Client: What is the target, and where does the binder sit on it?

Consultant: It is a bacterial protein containing a gamma-glutamylcyclotransferase AIG2-like domain. The modelled site combines a largely nonpolar helical surface with loop and strand residues. All structures and binding effects discussed here are computed, and none has been measured.

Client: The binder is a nanobody, numbered sequentially along its chain instead of by an antibody scheme.

Target sequence: MTHRVFSYGTLRQAAVQTALYGREVPTTADALPGFRLDWLRITDAAVIATSGSDRHPILRRGSAHDAVEGAFLELTDDELSATDAYEVDDYVRRAVVLASGLEAWAYLATDAAR

Starting nanobody: QVKLQESGGGLVQPGGSLRLSCASSVPVSSLLAMGWYRQAPGKQRELVAGIGIRGSLDYADSVKGRFTISRDDAKNTVFLQMNSLTTEDTAVYYCNAGKANRFYYKEYWGQGTQVTVSS

The predicted pose of the binder on its target:
């Protein structure tokens, strides 16, 4: 069974895909409407030292005119399970409709999933 | 921050074996991937072997069947067993790790350990 998963993050990188899936996965450009990326300032010195950045994007619900650019991957059942483990407990997988009209999974922070 | 420390390098005769170790300052189970690269004088650094968080393996063609990468989560250590060594394996060997979340991917490198294969 093939699952379509939208990513605006590191799931699009070959190094991440190879580590999680054992293969490189083709990506198809698309967008997630109704959301926008904001920047969250990081103040924890240990987190900054690990990430190399004092800020990261955070996905928030936006207006009907907002959209987040990204790509989708087509994953097997086992690969979807690996992706769930890669996305930590504070993010949940939710069904979304992409700008193309295709249905896909996206990983949303708990507050953005509501 | 991830710190990596290699050990186990040294001088060995052709046909011999060595076992390299790479100790991590963080749980290796929290790293997306770990691996070994090597650089011989005058050459570019090249991948030798890699192991992903889910156990996927990648080997350079030149070492397949002779080298084995493994991971010990309890010891926070990745190993490279090197058998049937030849002079072509002489290089500085570097431990590498990738740490990632949905937004960031960052690589970390050890200081390197010298492996010299000569009679």
């Amino acid at each position: 069974m093939t699952h379509r998963v939208f990513s605006y993050g590191t799931l699009r990188q070959a190094a991440v895909q190879t580590a999680l899936y054992g293969r490189e996965v083709p990506t198809t450009a698309d967008a997630l409407p109704g959301f926008r990326l904001d920047w969250l300032r990081i103040t924890d010195a240990a987190v900054i030292a690990t990430s190399g950045s004092d800020r990261h994007p955070i996905l928030r619900r936006g207006s009907a005119h907002d959209a987040v650019e990204g790509a989708f991957l087509e994953l097997t059942d086992d690969e979807l399970s690996a992706t769930d483990a890669y996305e930590v407990d504070d993010y949940v997988r939710r069904a979304v409709v992409l700008a193309s009209g295709l249905e896909a999974w996206a990983y949303l922070a708990t507050d953005a999933a509501r | 921050q991830v710190k990596l420390q290699e050990s186990g390098g040294g001088l060995v005769q052709p046909g011999g074996s060595l076992r390299l170790s790479c100790a991590s300052s963080v749980p290796v189970s929290s790293l997306l991937a770990m691996g070994w690269y090597r650089q011989a004088p005058g050459k570019q650094r090249e991948l030798v072997a890699g192991i992903g968080i889910r156990g996927s393996l990648d080997y350079a063609d030149s070492v397949k069947g002779r080298f084995t990468i493994s991971r010990d989560d309890a010891k926070n250590t990745v190993f490279l067993q090197m058998n049937s060594l030849t002079t072509e394996d002489t290089a500085v060997y570097y431990c590498n790790a990738g740490k990632a979340n949905r937004f960031y991917y960052k690589e970390y490198w050890g200081q390197g350990t010298q492996v010299t294969v000569s009679s």

With that as the reference, how does S56F+Y104T+K106E fare?

Consultant: It ranks higher and becomes the reference. In the binder's CDR2 loop, Ser56 only grazes the target, whereas Phe56 lies against target Leu20, Tyr21 and Gly22, plausibly burying more nonpolar surface. In CDR3, Thr104 gives up the tyrosine's packing on target Ser51, and Glu106 loses the lysine's faint contacts. Binder Leu32 also loses its packing on target Leu20. The new ring is a likely contributor, but the three changes cannot be separated.

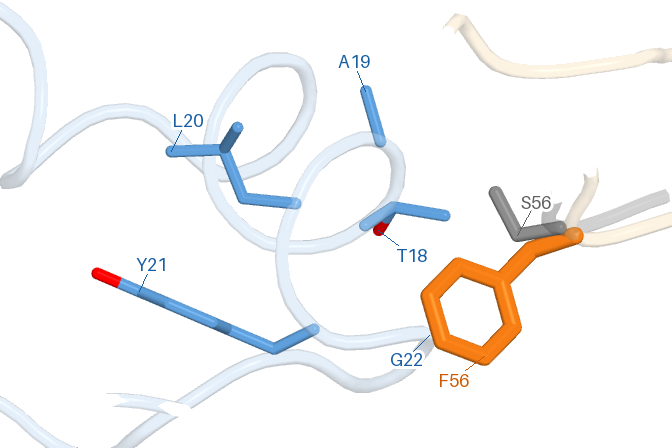
S56F beside target Leu20, Tyr21 and Gly22, with the old side chain gray, the new one orange and target residues blue. Dashes in these pictures mark polar contacts in a single prediction; the discussion ignores those that don't recur across predictions.

Client: What about F56I+A100V+Y105R?

Consultant: Predicted binding is much weaker. No reliable placement emerges, so there are no new contacts to read. The mutant removes the binder's Phe56 ring and its Tyr105 ring, which rests on target Ala15, while adding a branched side chain near target Val16 and Tyr86. Any of these could be responsible.

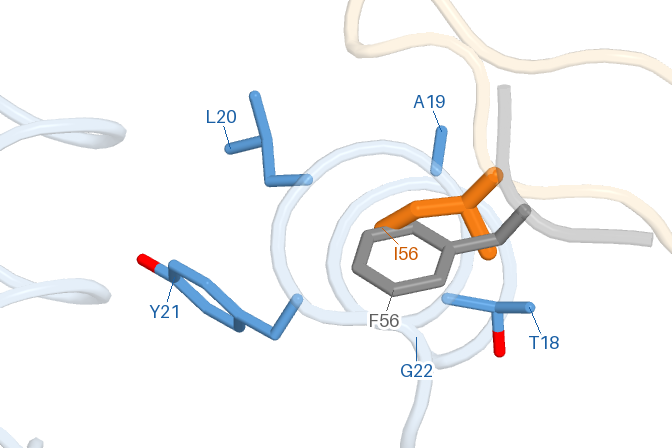
F56I with target residues Thr18 through Gly22.

Client: And F56S+K99Q+Y105F?

Consultant: It ranks far lower, again without a dependable bound structure. Serine is probably too small to replace the packing of binder Phe56. The other changes remove the charge of binder Lys99, which only brushes target Thr50, and the hydroxyl of binder Tyr105. Their shares of the loss are unknown.

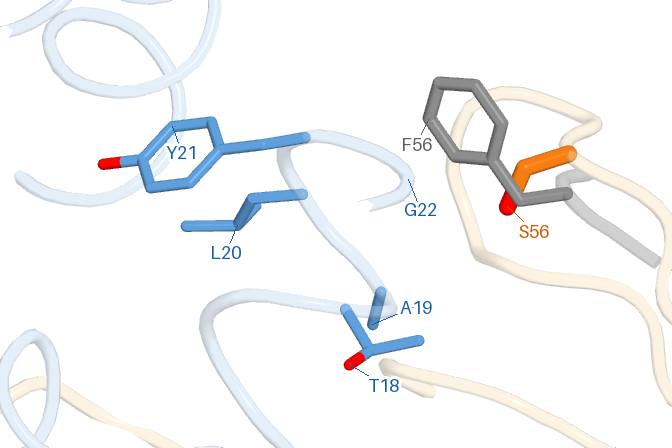
F56S near target Leu20, Tyr21 and Gly22.

Client: What does R102K+Y105D do?

Consultant: It is predicted to diminish binding sharply, leaving the nanobody's position uncertain. In the reference, binder Arg102 forms a salt bridge with target Glu87, hydrogen-bonds to target Tyr8 and packs against target Tyr91, while its backbone bonds to target Thr10. Lysine keeps the charge but lacks arginine's flat group of hydrogen-bond donors. Aspartate at binder position 105 puts a charge where a ring covered nonpolar target Ala15. Either could be costly.

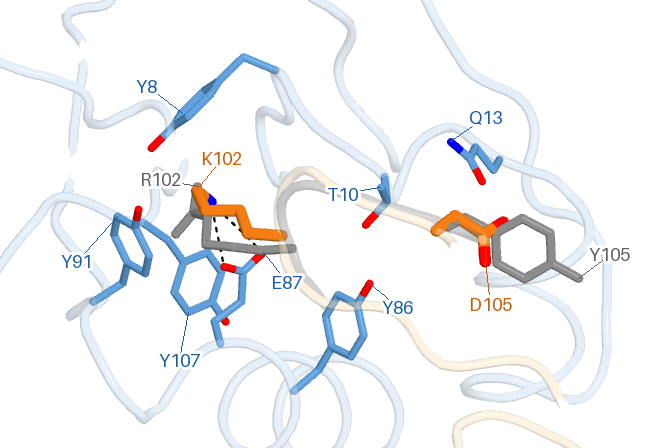
R102K+Y105D with target Tyr8, Thr10, Gln13, Glu87 and Tyr91.

Client: How about D58T+F103W?

Consultant: The modelled interface improves, and both changes enter the reference. Binder Phe103 lies against target Pro57 and Tyr91; the larger Trp103 keeps both and also reaches target Tyr8 and His56. A broad ring system seems to suit this cluster of rings. Binder position 58 has no lasting contact before or after, though an indirect contribution remains possible.

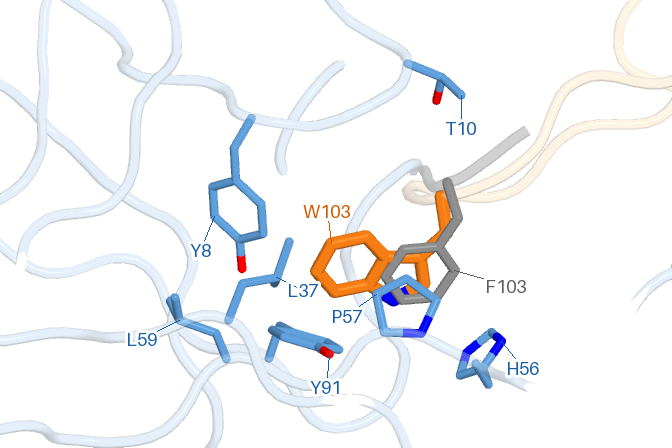
F103W among target Tyr8, His56, Pro57 and Tyr91.

Client: What happens with L32I+R102D+E106D?

Consultant: This mutant ranks lower. Binder Asp102 preserves the backbone bonds to target Thr10, but loses the salt bridge and the hydrogen bonds to target Tyr8 and the backbone of target Tyr107. It also sets a negative charge beside target Glu87, which probably repels it. In CDR1, Ile32 keeps the leucine's contacts and adds target Tyr86, as binder Ala100 loses its packing there. Binder Asp106 makes no stable contact.

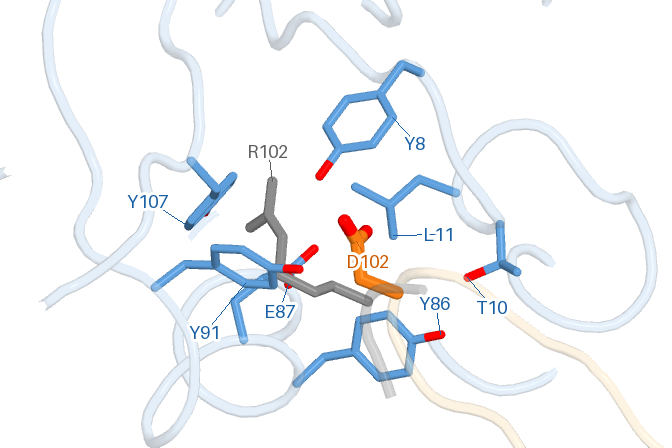
R102D with target Tyr8, Thr10, Glu87 and Tyr107.

Client: And I53D+E106D?

Consultant: Predicted binding is weaker. Binder Ile53 skims target Ala19 and Leu20, while Asp53 skims only Ala19. Shortening binder Glu106 ends its faint contact with target Thr50 and Ser51, and binder Trp103 slips away from target His56. A charge beside a nonpolar patch may be unfavorable, but such marginal contacts explain little.

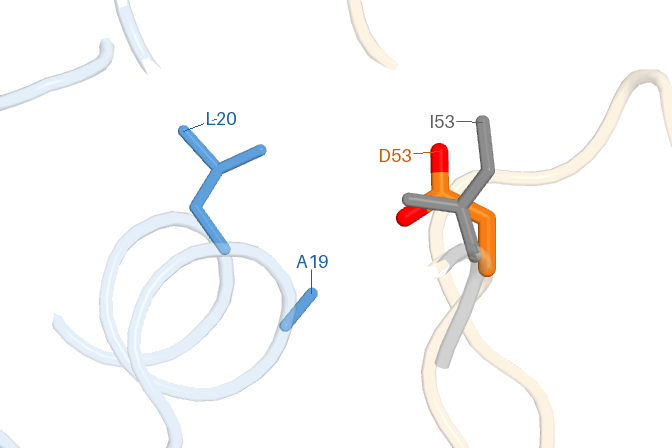
I53D beside target Ala19 and Leu20.

Client: Where does G52A+R54G rank?

Consultant: Lower than the reference. Binder Arg54 packs against target Leu20 and Ala82 and hydrogen-bonds to the Leu20 backbone. Gly54 trades all that for a backbone bond to target Ala19. Binder Ala52 gains packing on that same alanine, but the additions apparently fail to offset the missing arginine.

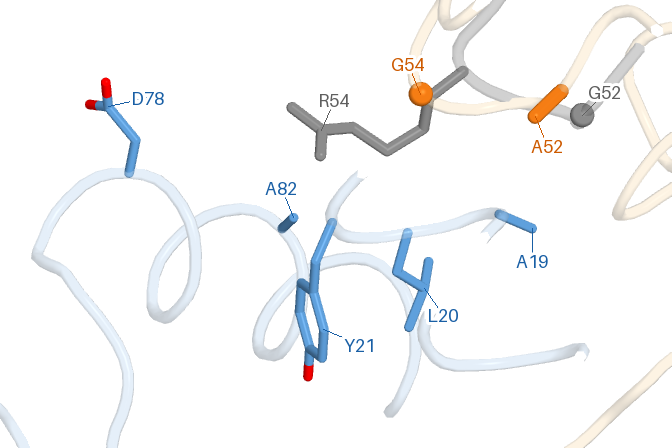
G52A+R54G with target Ala19, Leu20 and Ala82.

Client: What of F56S+W103F+T104Y?

Consultant: The modelled interface deteriorates badly. All three changes restore starting residues. Binder Ser56 bonds to the backbone of target Thr18 but loses the ring's packing, and binder Phe103 no longer covers target Tyr8 or Tyr91. Binder Arg54 also loses its hydrogen bond to target Leu20. Binder Tyr104 regains target Ser51, seemingly poor compensation for losses in two loops.

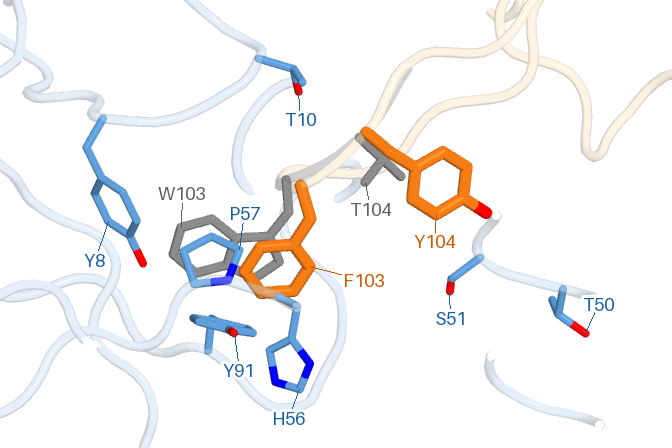
W103F+T104Y with target Tyr8, Ser51, His56, Pro57 and Tyr91.

Client: How does G52A+G98A do?

Consultant: It is predicted to boost binding and becomes the reference. Binder Ala52 rests its methyl group on target Ala19, where glycine had no lasting contact, although binder Phe56 loses its packing on target Leu20. Binder Ala98, like the glycine it replaces, has no consistent contact. Alanine restricts backbone motion, so either change might also steady a loop. Since G52A appears here too, R54G is the likelier cause of that earlier pair's decline.

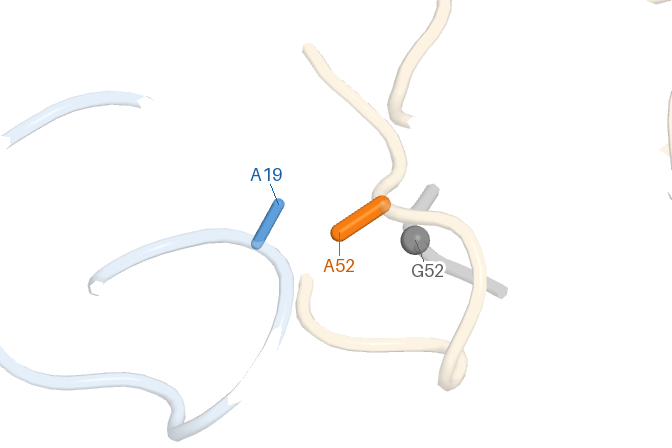
G52A next to target Ala19.

Client: What does R54Y+Y105Q give?

Consultant: Much weaker predicted binding. Binder Tyr54 still lies on target Leu20 and Ala82 but lacks the arginine's hydrogen bond. Binder Tyr105 covers target Ala15 and Val16 in the reference, whereas polar Gln105 only grazes that area. Binder Ala100 also loses its packing on target Tyr86, so several losses may be adding up.

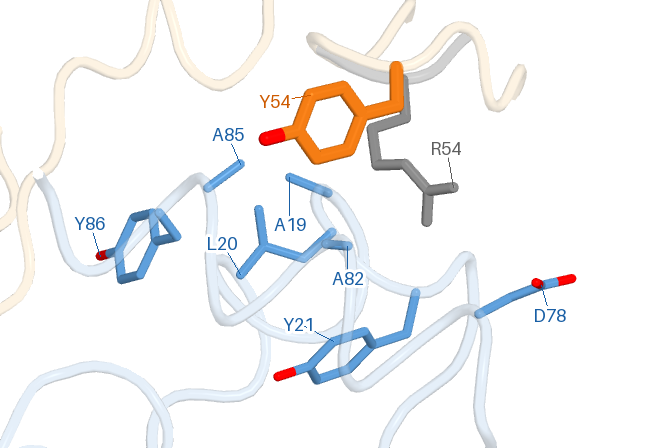
R54Y near target Leu20, Ala82 and Tyr86.

Client: And F56S+W103F?

Consultant: It ranks lower. Binder Ser56 holds no stable contact where the ring met target Tyr21 and Gly22. Binder Phe103 retains target Tyr8, His56 and Pro57 but loses Tyr91. This supports the value of the larger side chains without showing which matters more.

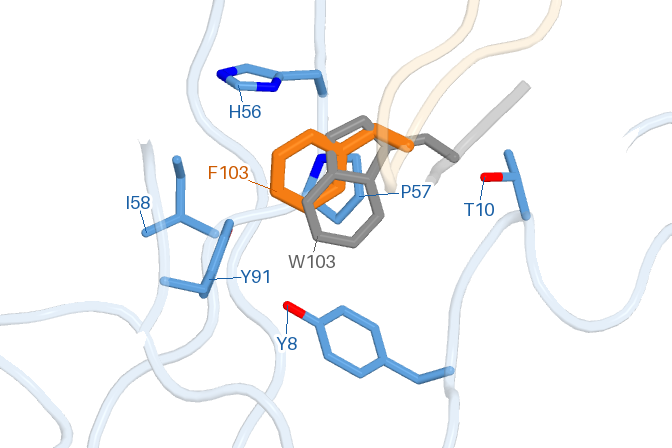
W103F among target Tyr8, His56, Pro57 and Tyr91.

Client: What about F56S+A100S?

Consultant: The pair is predicted to diminish binding. Binder Ser100 keeps the alanine's packing on target Tyr86 and adds a hydrogen bond to it, while binder Ser56 again abandons target Tyr21 and Gly22. A new hydrogen bond often gains little because it replaces bonds to water, and here the lost ring probably outweighs it.

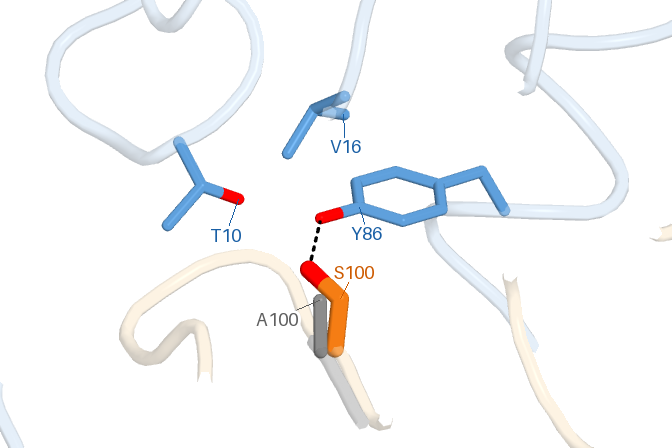
A100S with target Thr10, Val16 and Tyr86.

Client: How does R54F+R102F compare?

Consultant: The modelled interface deteriorates. Both rings find packing, binder Phe54 on target Leu20, Ala82 and Ala85, and binder Phe102 on target Tyr8, Glu87 and Tyr91. The backbone bonds to target Thr10 survive too. However, the salt bridge and the arginines' side-chain hydrogen bonds disappear, suggesting that bulk alone is insufficient at one or both positions.

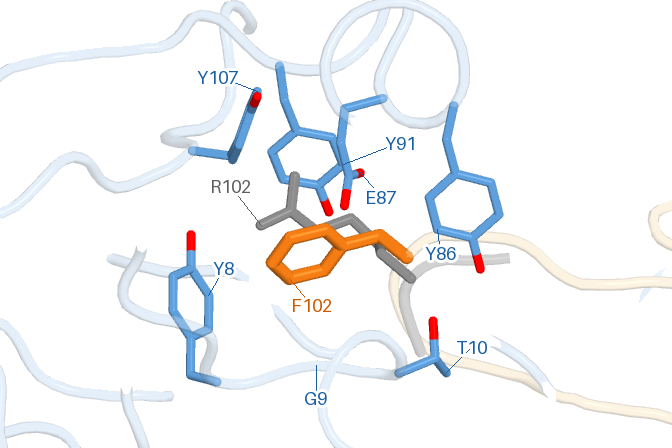
R102F with target Tyr8, Thr10, Glu87 and Tyr91.

Client: What is the result for L32F+T104K?

Consultant: Predicted binding is essentially unchanged, so the reference stays. Binder Phe32 keeps the leucine's contacts with target Val16, Ala19 and Leu20 and adds Tyr86. Binder Lys104 bonds to the backbone of target Ser51, whereas threonine only brushed target Thr10, and binder Phe56 regains target Leu20. Against that, binder Ala100 loses its packing on target Tyr86. Extra contacts need not add up to a gain.

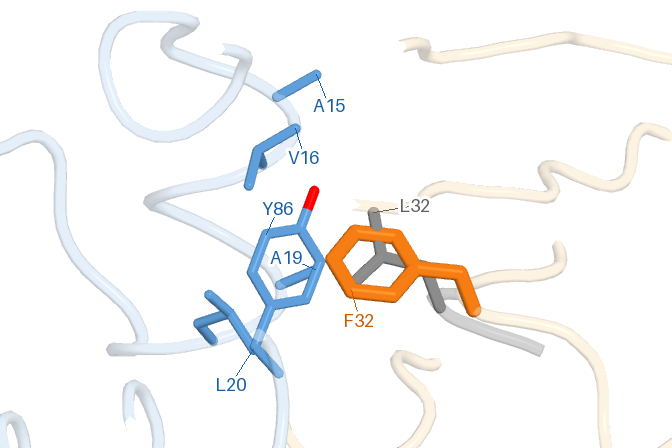
L32F beside target Val16, Ala19, Leu20 and Tyr86.

Client: And R54G+N101R?

Consultant: It ranks far lower. Binder Gly54 again exchanges the arginine's contacts for a backbone bond to target Ala19. The backbone of binder Asn101 bonds to target Thr10 and Tyr86, but Arg101 keeps only the Thr10 bond, perhaps because the longer side chain shifts the loop.

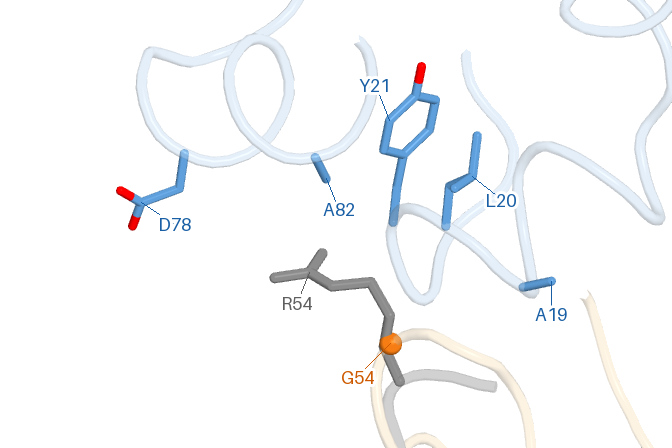
R54G near target Ala19, Leu20 and Ala82.

Client: Which design is best overall?

Consultant: The one carrying G52A+S56F+D58T+G98A+F103W+Y104T+K106E. It ranks far higher than the start, though confidence in its predicted interface is only moderate.

Final nanobody: QVKLQESGGGLVQPGGSLRLSCASSVPVSSLLAMGWYRQAPGKQRELVAGIAIRGFLTYADSVKGRFTISRDDAKNTVFLQMNSLTTEDTAVYYCNAAKANRWTYEEYWGQGTQVTVSS

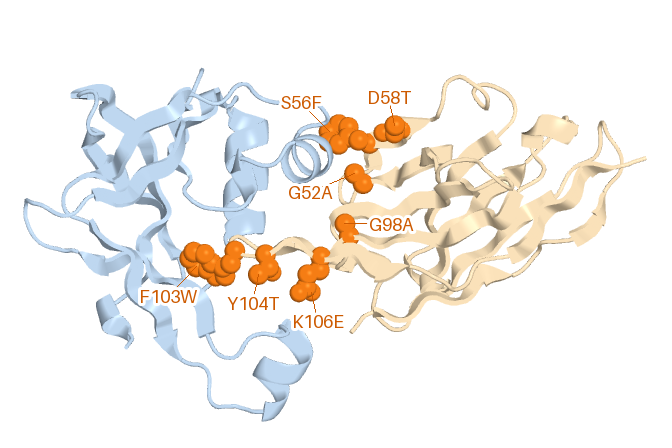
The whole final complex, with the target pale blue, the binder pale orange and side chains that differ from the start as orange spheres.

Client: So what does this target want from a binder?

Consultant: In CDR3, the predictions favor Arg102 to pair with target Glu87 and hydrogen-bond nearby, and Trp103 to span target Tyr8, His56, Pro57 and Tyr91. The backbone of binder residues 101 and 102 holds target Thr10, flanked by binder Ala100 on target Tyr86 and binder Tyr105 on target Ala15 and Val16.

Along the target's stretch from Val16 to Gly22, they favor nonpolar cover from binder Leu32, where phenylalanine also seems tolerated, a small Ala52 and an aromatic Phe56. Binder Arg54 supplies both packing and a hydrogen bond to the target backbone.

They disfavor an acid facing target Glu87, smaller side chains at binder positions 56 and 103, and replacing binder Arg54, Arg102 or Tyr105. Every mutant combines changes, so these preferences for individual positions remain inferences.